Designing a helical minibinder against a Bacteroidales plasmid stabilisation protein

The site on this plasmid stabilisation system protein from Bacteroidales posed a mixed chemical problem. A helix crowded with acidic and basic side chains lay beside a strand offering backbone hydrogen bonds and a few nonpolar groups, so a binder had to cover a largely polar surface without stranding its charges. Nothing was measured for binding; all structures and outcomes here came from computational prediction.

Target sequence: MLSIKWSNRAVKEKSDILRYWVKRNGTETYSEKIEAETDKAINLIVENRLIGEKVKNRDNVRRLTVMHDYAIYYTVIKNNLYILSFWDNRQDPERLEL

Starting binder, 87 residues: MTEEEKLEKEYKEAKEEKDKAFEKKVELMLKTFELIRKYANGEISDDEFEKESDKLNKEYSKQKNKFIKFFDKEEKIAEKLKKVREQ

This is the structural model for those sequences.
Amino acid sequence: MLSIKWSNRAVKEKSDILRYWVKRNGTETYSEKIEAETDKAINLIVENRLIGEKVKNRDNVRRLTVMHDYAIYYTVIKNNLYILSFWDNRQDPERLEL
Amino acid sequence: MTEEEKLEKEYKEAKEEKDKAFEKKVELMLKTFELIRKYANGEISDDEFEKESDKLNKEYSKQKNKFIKFFDKEEKIAEKLKKVREQ
């Protein structure tokens, strides 16, 4: 079973997104949905590491969409799943620095 | 106890377990960052890092699955409560 390792960047990006929705909505409901769907997506990657689409010009990096608006960028090295970024798909993809 | 009161109790219990699982996920993530820092600084061996990293990952995965379980349960109970209250 793959060991799951979150980068500091990915943790911060997700935290910022979750905090944004709590502030905007005045409740944690949508942010908790994002968290749960993210965990389900990670389970899918653990079951099939090739499930995400390859990222152009990035060797061994894949992305998997979460809830339409977000993506997990990840790589698998040996027995580790590294979560490199939790990305808002509405941002300019050139701003994503892997 | 009424159906509504029973569902309200079950809702509260699911929410508490969901919140507890989330808090443990955060705690384990922080412990993992600290473990990585110690390893990078030469404070622990390759074998110690691998062993402790595996232990933390197993517990993280357990709490992740608990979070999913109780989030889904809480959501389902909330739907039942809405129906009971609408009558």
């Amino acid at each position: 079973m793959l060991s799951i390792k979150w980068s500091n960047r990915a943790v911060k990006e997700k935290s910022d997104i979750l905090r944004y929705w709590v502030k905007r909505n005045g409740t944690e409901t949508y942010s908790e949905k994002i968290e749960a769907e993210t965990d389900k997506a990670i389970n899918l990657i653990v079951e099939n590491r090739l499930i995400g689409e390859k990222v152009k010009n990035r060797d061994n990096v894949r992305r998997l969409t979460v809830m339409h608006d977000y993506a997990i960028y990840y790589t698998v090295i040996k027995n580790n799943l590294y979560i490199l970024s939790f990305w808002d798909n509405r941002q300019d993809p050139e701003r994503l620095e892997l | 106890m009424t159906e509504e009161e029973k569902l309200e109790k079950e809702y509260k219990e699911a929410k508490e377990e969901k919140d507890k699982a989330f808090e443990k996920k955060v705690e384990l993530m922080l412990k993992t960052f600290e473990l990585i820092r110690k390893y990078a600084n030469g404070e622990i061996s390759d074998d110690e890092f691998e062993k402790e990293s595996d232990k933390l990952n197993k517990e993280y995965s357990k709490q992740k699955n608990k979070f999913i379980k109780f989030f889904d349960k809480e959501e389902k109970i909330a739907e039942k409560l809405k129906k009971v209250r609408e009558q």

The binder lay against the site with two helices. Its first ran past the target's Glu32 and Glu35 toward Trp6 and Val11, while its second crossed from the strand at Ser3 to Lys5 onto the charged helix. Every swap below was made in the binder, on the current lead, which at first was the starting design.

1. E52K/S53D/K64A changed the second helix. Glu52 had no stable contact, Ser53 hydrogen-bonded to the target's Lys5, and Lys64 lay against its Asp39 while bonding to Asn43. The predicted effect on binding was unfavorable. Asp53 formed a salt bridge with Lys5 and Ala64 still touched Asp39, but the Asn43 bond vanished, as did one from the binder's Tyr60 to the target's Trp6. The new ion pair probably did not repay those losses.

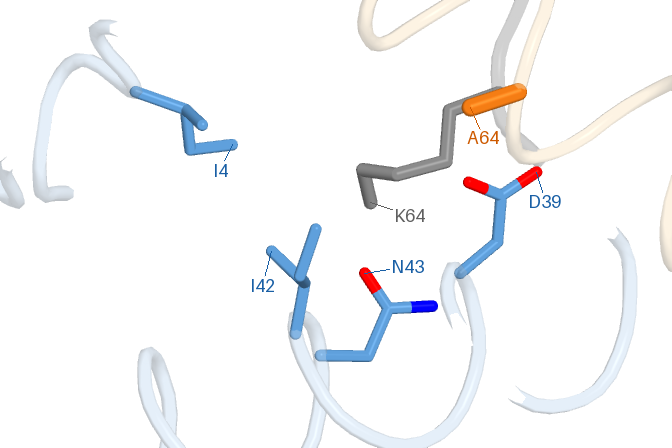
K64A near the target's Asp39 and Asn43, with the old side chain gray, the new one orange and target residues blue. Only one of the repeated predictions is pictured each time, with dashes for its possible hydrogen bonds; the discussion ignores those that don't recur across predictions.

2. D19Y/S53Y/F71R replaced Asp19, which sat near the like-charged Glu32 of the target, Ser53, the partner of its Lys5, and Phe71, which covered its Glu32, Lys33 and Ala36. This variant was predicted to fall far short of the current lead. No reliable binding mode emerged. Losing the ring over Ala36, or crowding the strand with a tyrosine, may have been responsible.

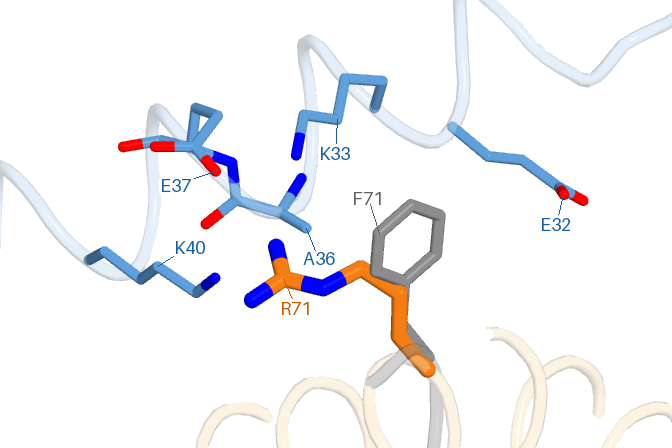
F71R overlaid on the earlier pose, by the target's Glu32, Lys33 and Ala36.

3. F22Y/K25M/F33W altered the first helix, where Phe22 rested on the target's Glu35, Lys25 paired with its Glu35 and Asp39, and Phe33 lay over its Ser7, Asn8 and Val11. With these swaps, predicted affinity dropped steeply. The complex could not be modelled with confidence. Methionine cannot form salt bridges, a plausible cost, though either enlarged ring could also have interfered.

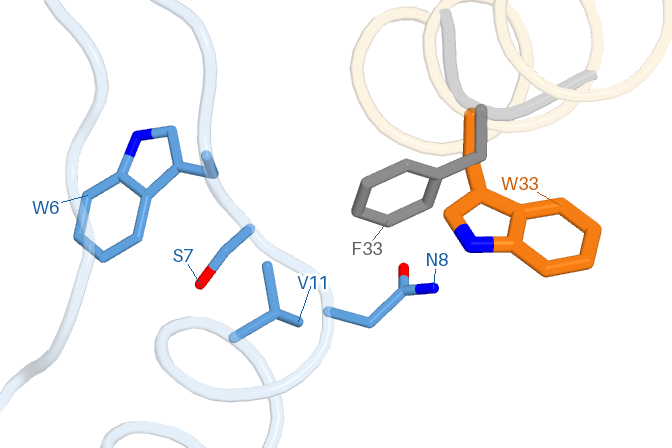
F33W overlaid on the earlier pose, by the target's Ser7, Asn8 and Val11.

4. S61L/F71Y enlarged Ser61, which only grazed the target's Ile4, and added a hydroxyl to Phe71, the ring over its Glu32, Lys33 and Ala36. The computed effect was unfavorable. Leu61 now packed against Ile4 and Tyr71 kept the same neighbors, so the contacts did not explain the decline.

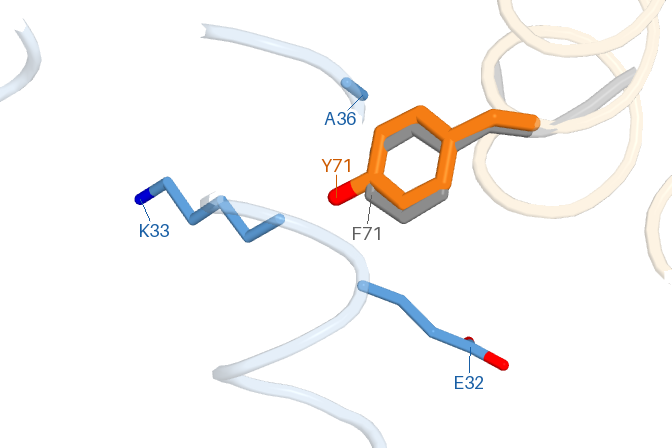
F71Y beside the target's Glu32, Lys33 and Ala36.

5. F67L/F71K replaced both rings on the target's charged helix, Phe67 over Glu35 and Ala36, and Phe71 over Glu32, Lys33 and Ala36. The variant badly underperformed the current lead in predicted binding, and its placement was uncertain. Alanine's small side chain leaves room for flat rings to approach a helix, and leucine and lysine probably filled that space poorly.

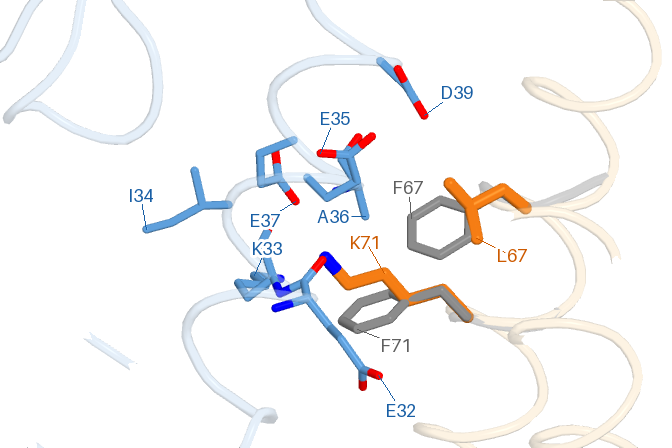
F67L/F71K overlaid on the earlier pose, along the target's Glu32, Lys33, Glu35 and Ala36.

6. K25R/F67L changed Lys25, which bridged the target's Glu35 and Asp39, and Phe67, which lay on its Glu35 and Ala36. Modelled affinity fell sharply, with no dependable pose. Arginine preserved the charge, so suspicion fell on the lost ring, shared with variant 5, although the bulkier arginine was not cleared.

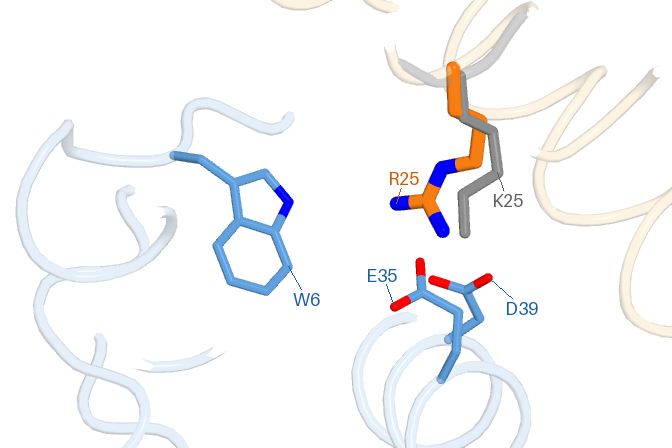
K25R overlaid on the earlier pose, near the target's Glu35 and Asp39.

7. N57H/D72W acted at opposite ends of the site. Asn57 touched the target's Ser3 and bonded to the backbone of its Ile4, while Asp72 paired with its Lys40. The prediction was strongly unfavorable and gave no trustworthy complex. Histidine may not have matched the amide's geometry at the strand, and tryptophan offered Lys40 no countercharge.

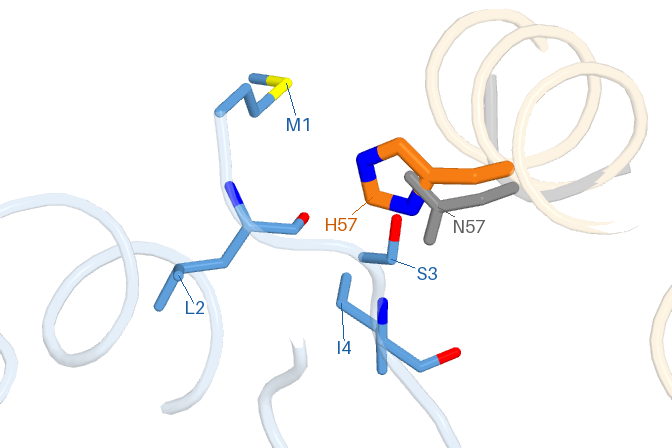
N57H overlaid on the earlier pose, beside the target's Leu2, Ser3 and Ile4.

8. K64F/I68W put aromatics in place of Lys64, which met the target's Asp39 and Asn43, and Ile68, which sat on its Asp39 and Lys40. This binder was expected to trail the current lead by a wide margin. Its docking was unresolved. Large rings may have crowded this patch and buried Asp39 while removing a nearby positive charge.

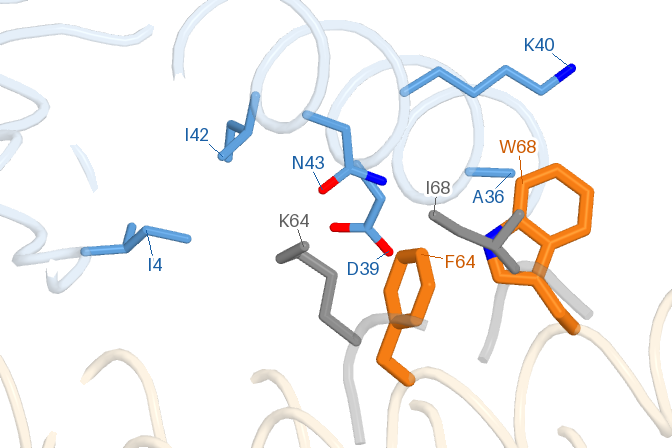
I68W/K64F by the target's Asp39, Lys40 and Asn43.

9. K25H/Y60L replaced Lys25, the partner of the target's Glu35 and Asp39, and Tyr60, which hydrogen-bonded to its Trp6. Predicted affinity declined steeply. His25 touched and bonded to Glu35, but the salt bridges were gone and Leu60 made no lasting contact. The binder shifted, bringing Phe22 onto the target's Leu18 and Glu28, and Asp19 near that same acid, while losing packing on Ser3, Trp6 and Val11. The original pair had probably helped hold it in register.

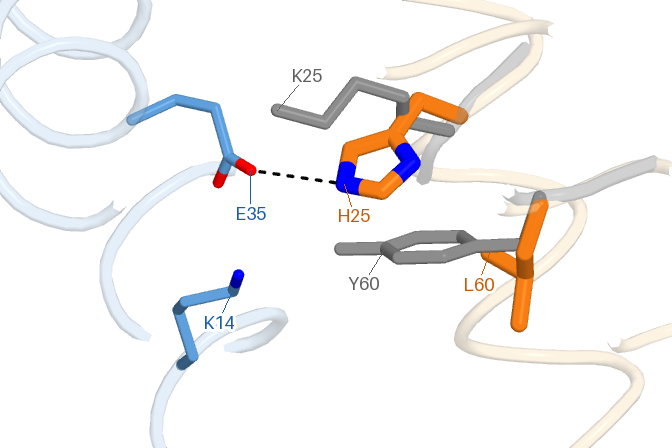
K25H/Y60L with the old binder overlaid on the new pose, showing the target's Lys14 and Glu35.

10. M29T/K62E/F67Y changed Met29, which lay on the target's Trp6 and Val11, Lys62, which had no stable contact, and Phe67, over the target's Glu35 and Ala36. The predicted effect was favorable, and this variant became the current lead. Tyr67 kept the ring's packing and added a hydrogen bond to the backbone of Glu32. Thr29 only brushed Val11, and Glu62 stayed out of contact. The new bond was the most visible explanation, but the swaps were not tested separately.

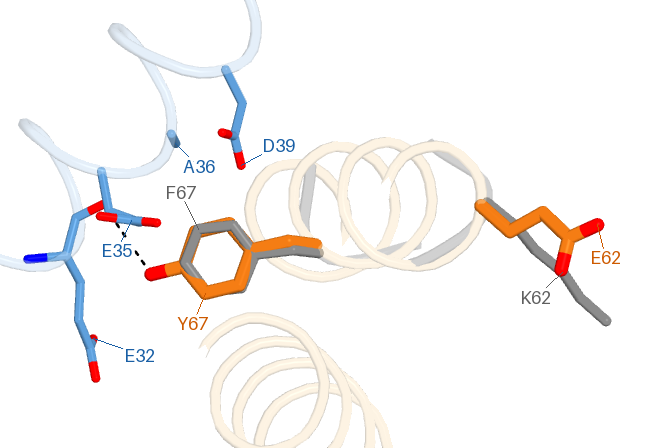
F67Y/K62E, with the target's Glu32, Glu35 and Ala36.

11. K18E/Y60I reversed the charge of Lys18, which paired with the target's Glu32, and replaced Tyr60, which in the current lead lay on its Ile4 and bonded to Trp6. The variant was computed to bind far less well than that lead, without a credible pose. Glu18 would be expected to repel Glu32, and isoleucine, like leucine earlier, could not supply the tyrosine's hydrogen bond.

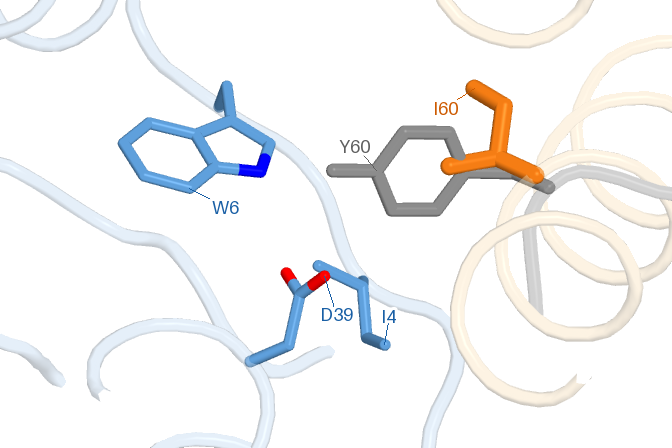
Y60I overlaid on the earlier pose, near the target's Ile4, Trp6 and Asp39.

12. D19R/K38Q replaced Asp19, close to the target's acidic Glu32, and Lys38, which had no regular partner. Predicted affinity fell a long way. The like-charge pairing disappeared, but neither new residue engaged the target. The binder's Thr29 settled onto the target's Val11, while its Phe33 lost Val11 and its Asn65 lost a bond to Asn43. These scattered changes gave no clear cause for so large a drop.

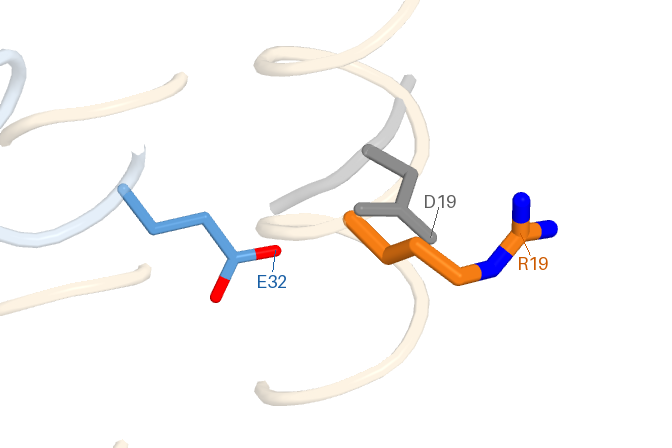
D19R near the target's Glu32.

13. D19R/F33Q/I36D changed Asp19, beside the target's Glu32, Phe33, over its Ser7, Asn8 and Val11, and Ile36, which made no consistent contact. The modelled effect was highly unfavorable, leaving the binder's position uncertain. D19R had already appeared in a much weaker prediction, and aspartate tends to destabilize helices, so the loss could not be pinned on any one swap.

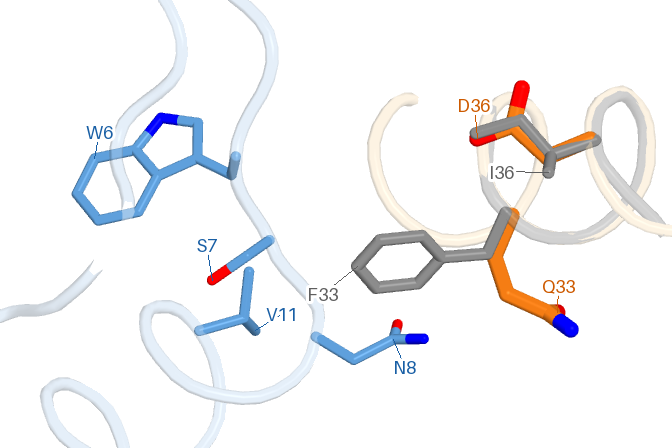
F33Q/I36D overlaid on the earlier pose, by the target's Trp6, Ser7, Asn8 and Val11.

14. F33W/Y60E enlarged Phe33, on the target's Ser7, Asn8 and Val11, and put an acid in place of Tyr60, on its Ile4 and Trp6. This binder was predicted to perform far below the current lead, and no convincing complex formed. Glutamate probably suited nonpolar Ile4 and nearby Asp39 poorly, and tryptophan, also present in variant 3, may have been too large.

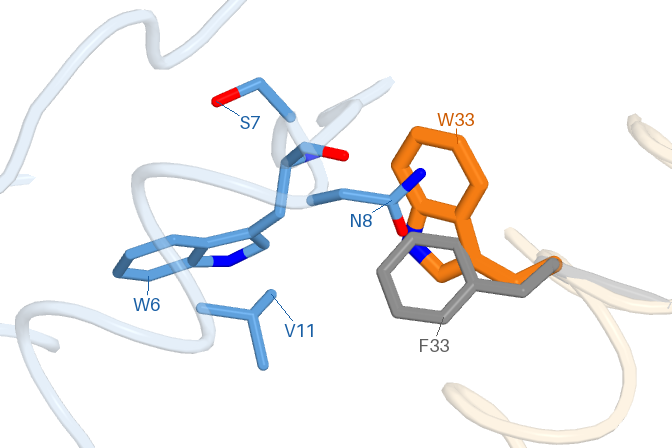
F33W overlaid on the earlier pose, against the target's Trp6, Ser7, Asn8 and Val11.

15. K18R/Y67F/D72A altered Lys18 and Asp72, salt-bridged to the target's Glu32 and Lys40 respectively, and Tyr67, which covered its Glu35 and Ala36 and bonded to the Glu32 backbone. Expected affinity plunged, with no well-defined pose. Phenylalanine had been accommodated in the starting design, so the missing hydroxyl probably did not act alone; the lost acid or the arginine may have contributed.

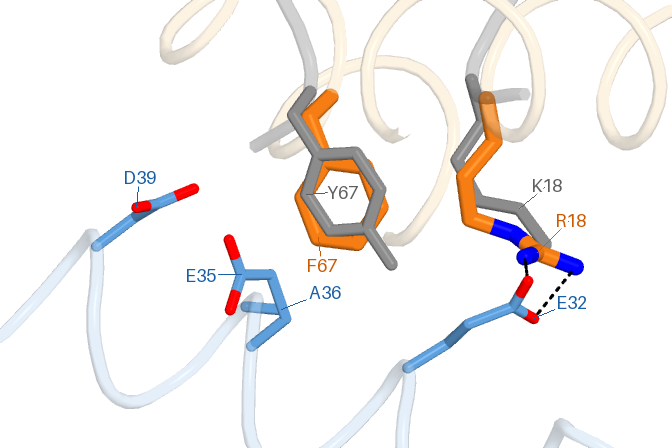
Y67F/K18R by the target's Glu32, Glu35 and Ala36.

16. K18R/F71E changed two neighbors of the target's Glu32: Lys18, its ionic partner, and Phe71, which also covered its Lys33 and Ala36. The prediction was very unfavorable, and the docking unreliable. Glutamate might have paired with Lys33, but it would also have faced Glu32 and left Ala36 without its aromatic cover.

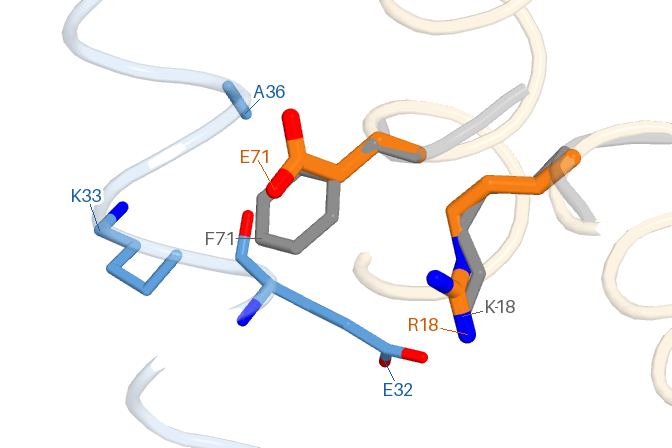
F71E/K18R overlaid on the earlier pose, near the target's Glu32, Lys33 and Ala36.

17. K18R/F22L/F71S replaced Lys18, paired with the target's Glu32, Phe22, on its Glu35, and Phe71, across its Glu32, Lys33 and Ala36. The variant lagged far behind the current lead in predicted binding and could not be placed securely. Shrinking both rings likely removed much of the packing on this helix. K18R never appeared alone, so its share remained unknown.

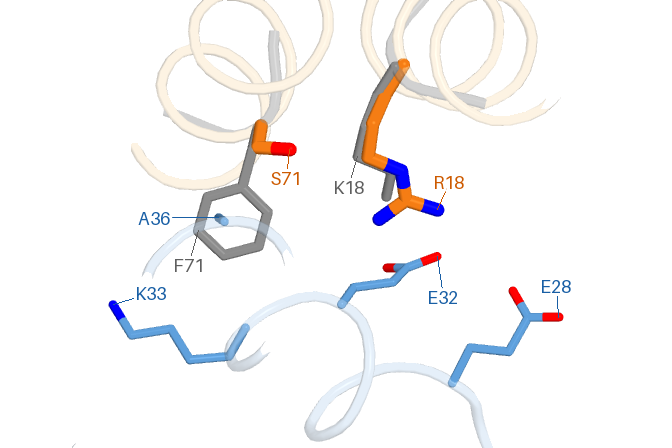
F71S/K18R overlaid on the earlier pose, with the target's Glu32, Lys33 and Ala36.

18. F33Q/E74S replaced Phe33, over the target's Ser7, Asn8 and Val11, and Glu74, close to its like-charged Glu32. With these swaps, predicted affinity climbed, and the variant became the current lead. Gln33 hydrogen-bonded to Asn8 and the backbone of Trp6, while Ser74 had no stable contact. The binder's Ile36 and Phe49 came to rest on the target's Lys5, and its Ser53 gained a bond to Ser3. Better polar pairing and relief of repulsion may both have helped. Because F33Q was tolerated here, D19R and I36D became the likelier causes of the loss in variant 13.

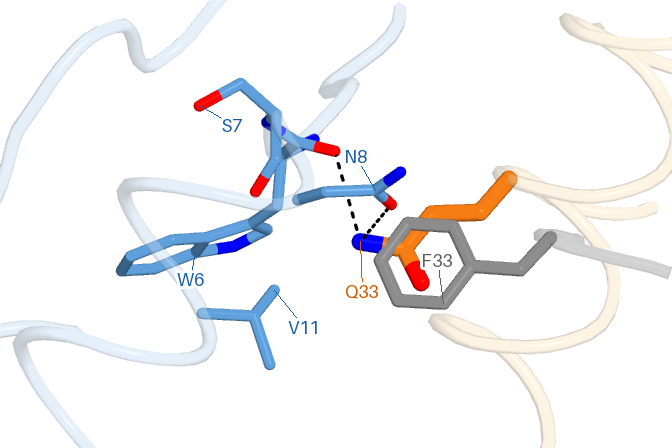
F33Q beside the target's Trp6, Ser7 and Asn8.

The best design overall carried M29T/F33Q/K62E/F67Y/E74S. It had a confidently modelled interface and was predicted to bind far better than the starting binder.

Final sequence: MTEEEKLEKEYKEAKEEKDKAFEKKVELTLKTQELIRKYANGEISDDEFEKESDKLNKEYSEQKNKYIKFFDKSEKIAEKLKKVREQ

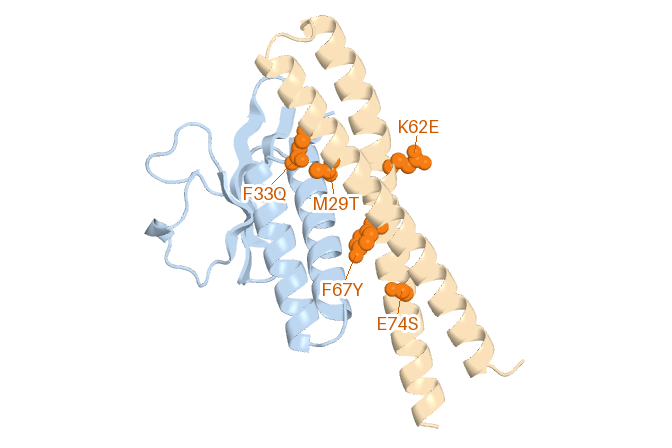
The final complex, with the target pale blue, the binder pale orange and side chains that differ from the start as orange spheres.

The predictions favored flat aromatic rings on the target's charged helix, with complementary charges around them. The binder's Phe22, Tyr67 and Phe71 covered the target's Glu32, Lys33, Glu35 and Ala36, with Tyr67 also bonding to the backbone. Its Lys15 and Lys18 paired with Glu32, Lys25 with Glu35 and Asp39, and Asp72 with Lys40. Farther along, its Lys64 and Ile68 packed around Asp39, and Lys64 and Asn65 bonded to Asn43.

Along the target's strand and adjoining residues, from Leu2 to Asn8, the models favored hydrogen-bonding side chains: the binder's Gln33, Ser53, Asn57 and Tyr60. Its Thr29 added packing on the target's Trp6, and Ile36 and Phe49 on Lys5.

The predictions argued against removing the rings at binder positions 60, 67 and 71, putting bulky aromatics at 64 and 68 or tryptophan at 33, and disturbing the existing salt bridges. Charge relief near the target's Glu32 depended on context: a small neutral residue at binder position 74 accompanied a gain, whereas arginine at 19 appeared only in losses. Since every variant combined swaps, these preferences remained inferences about individual positions.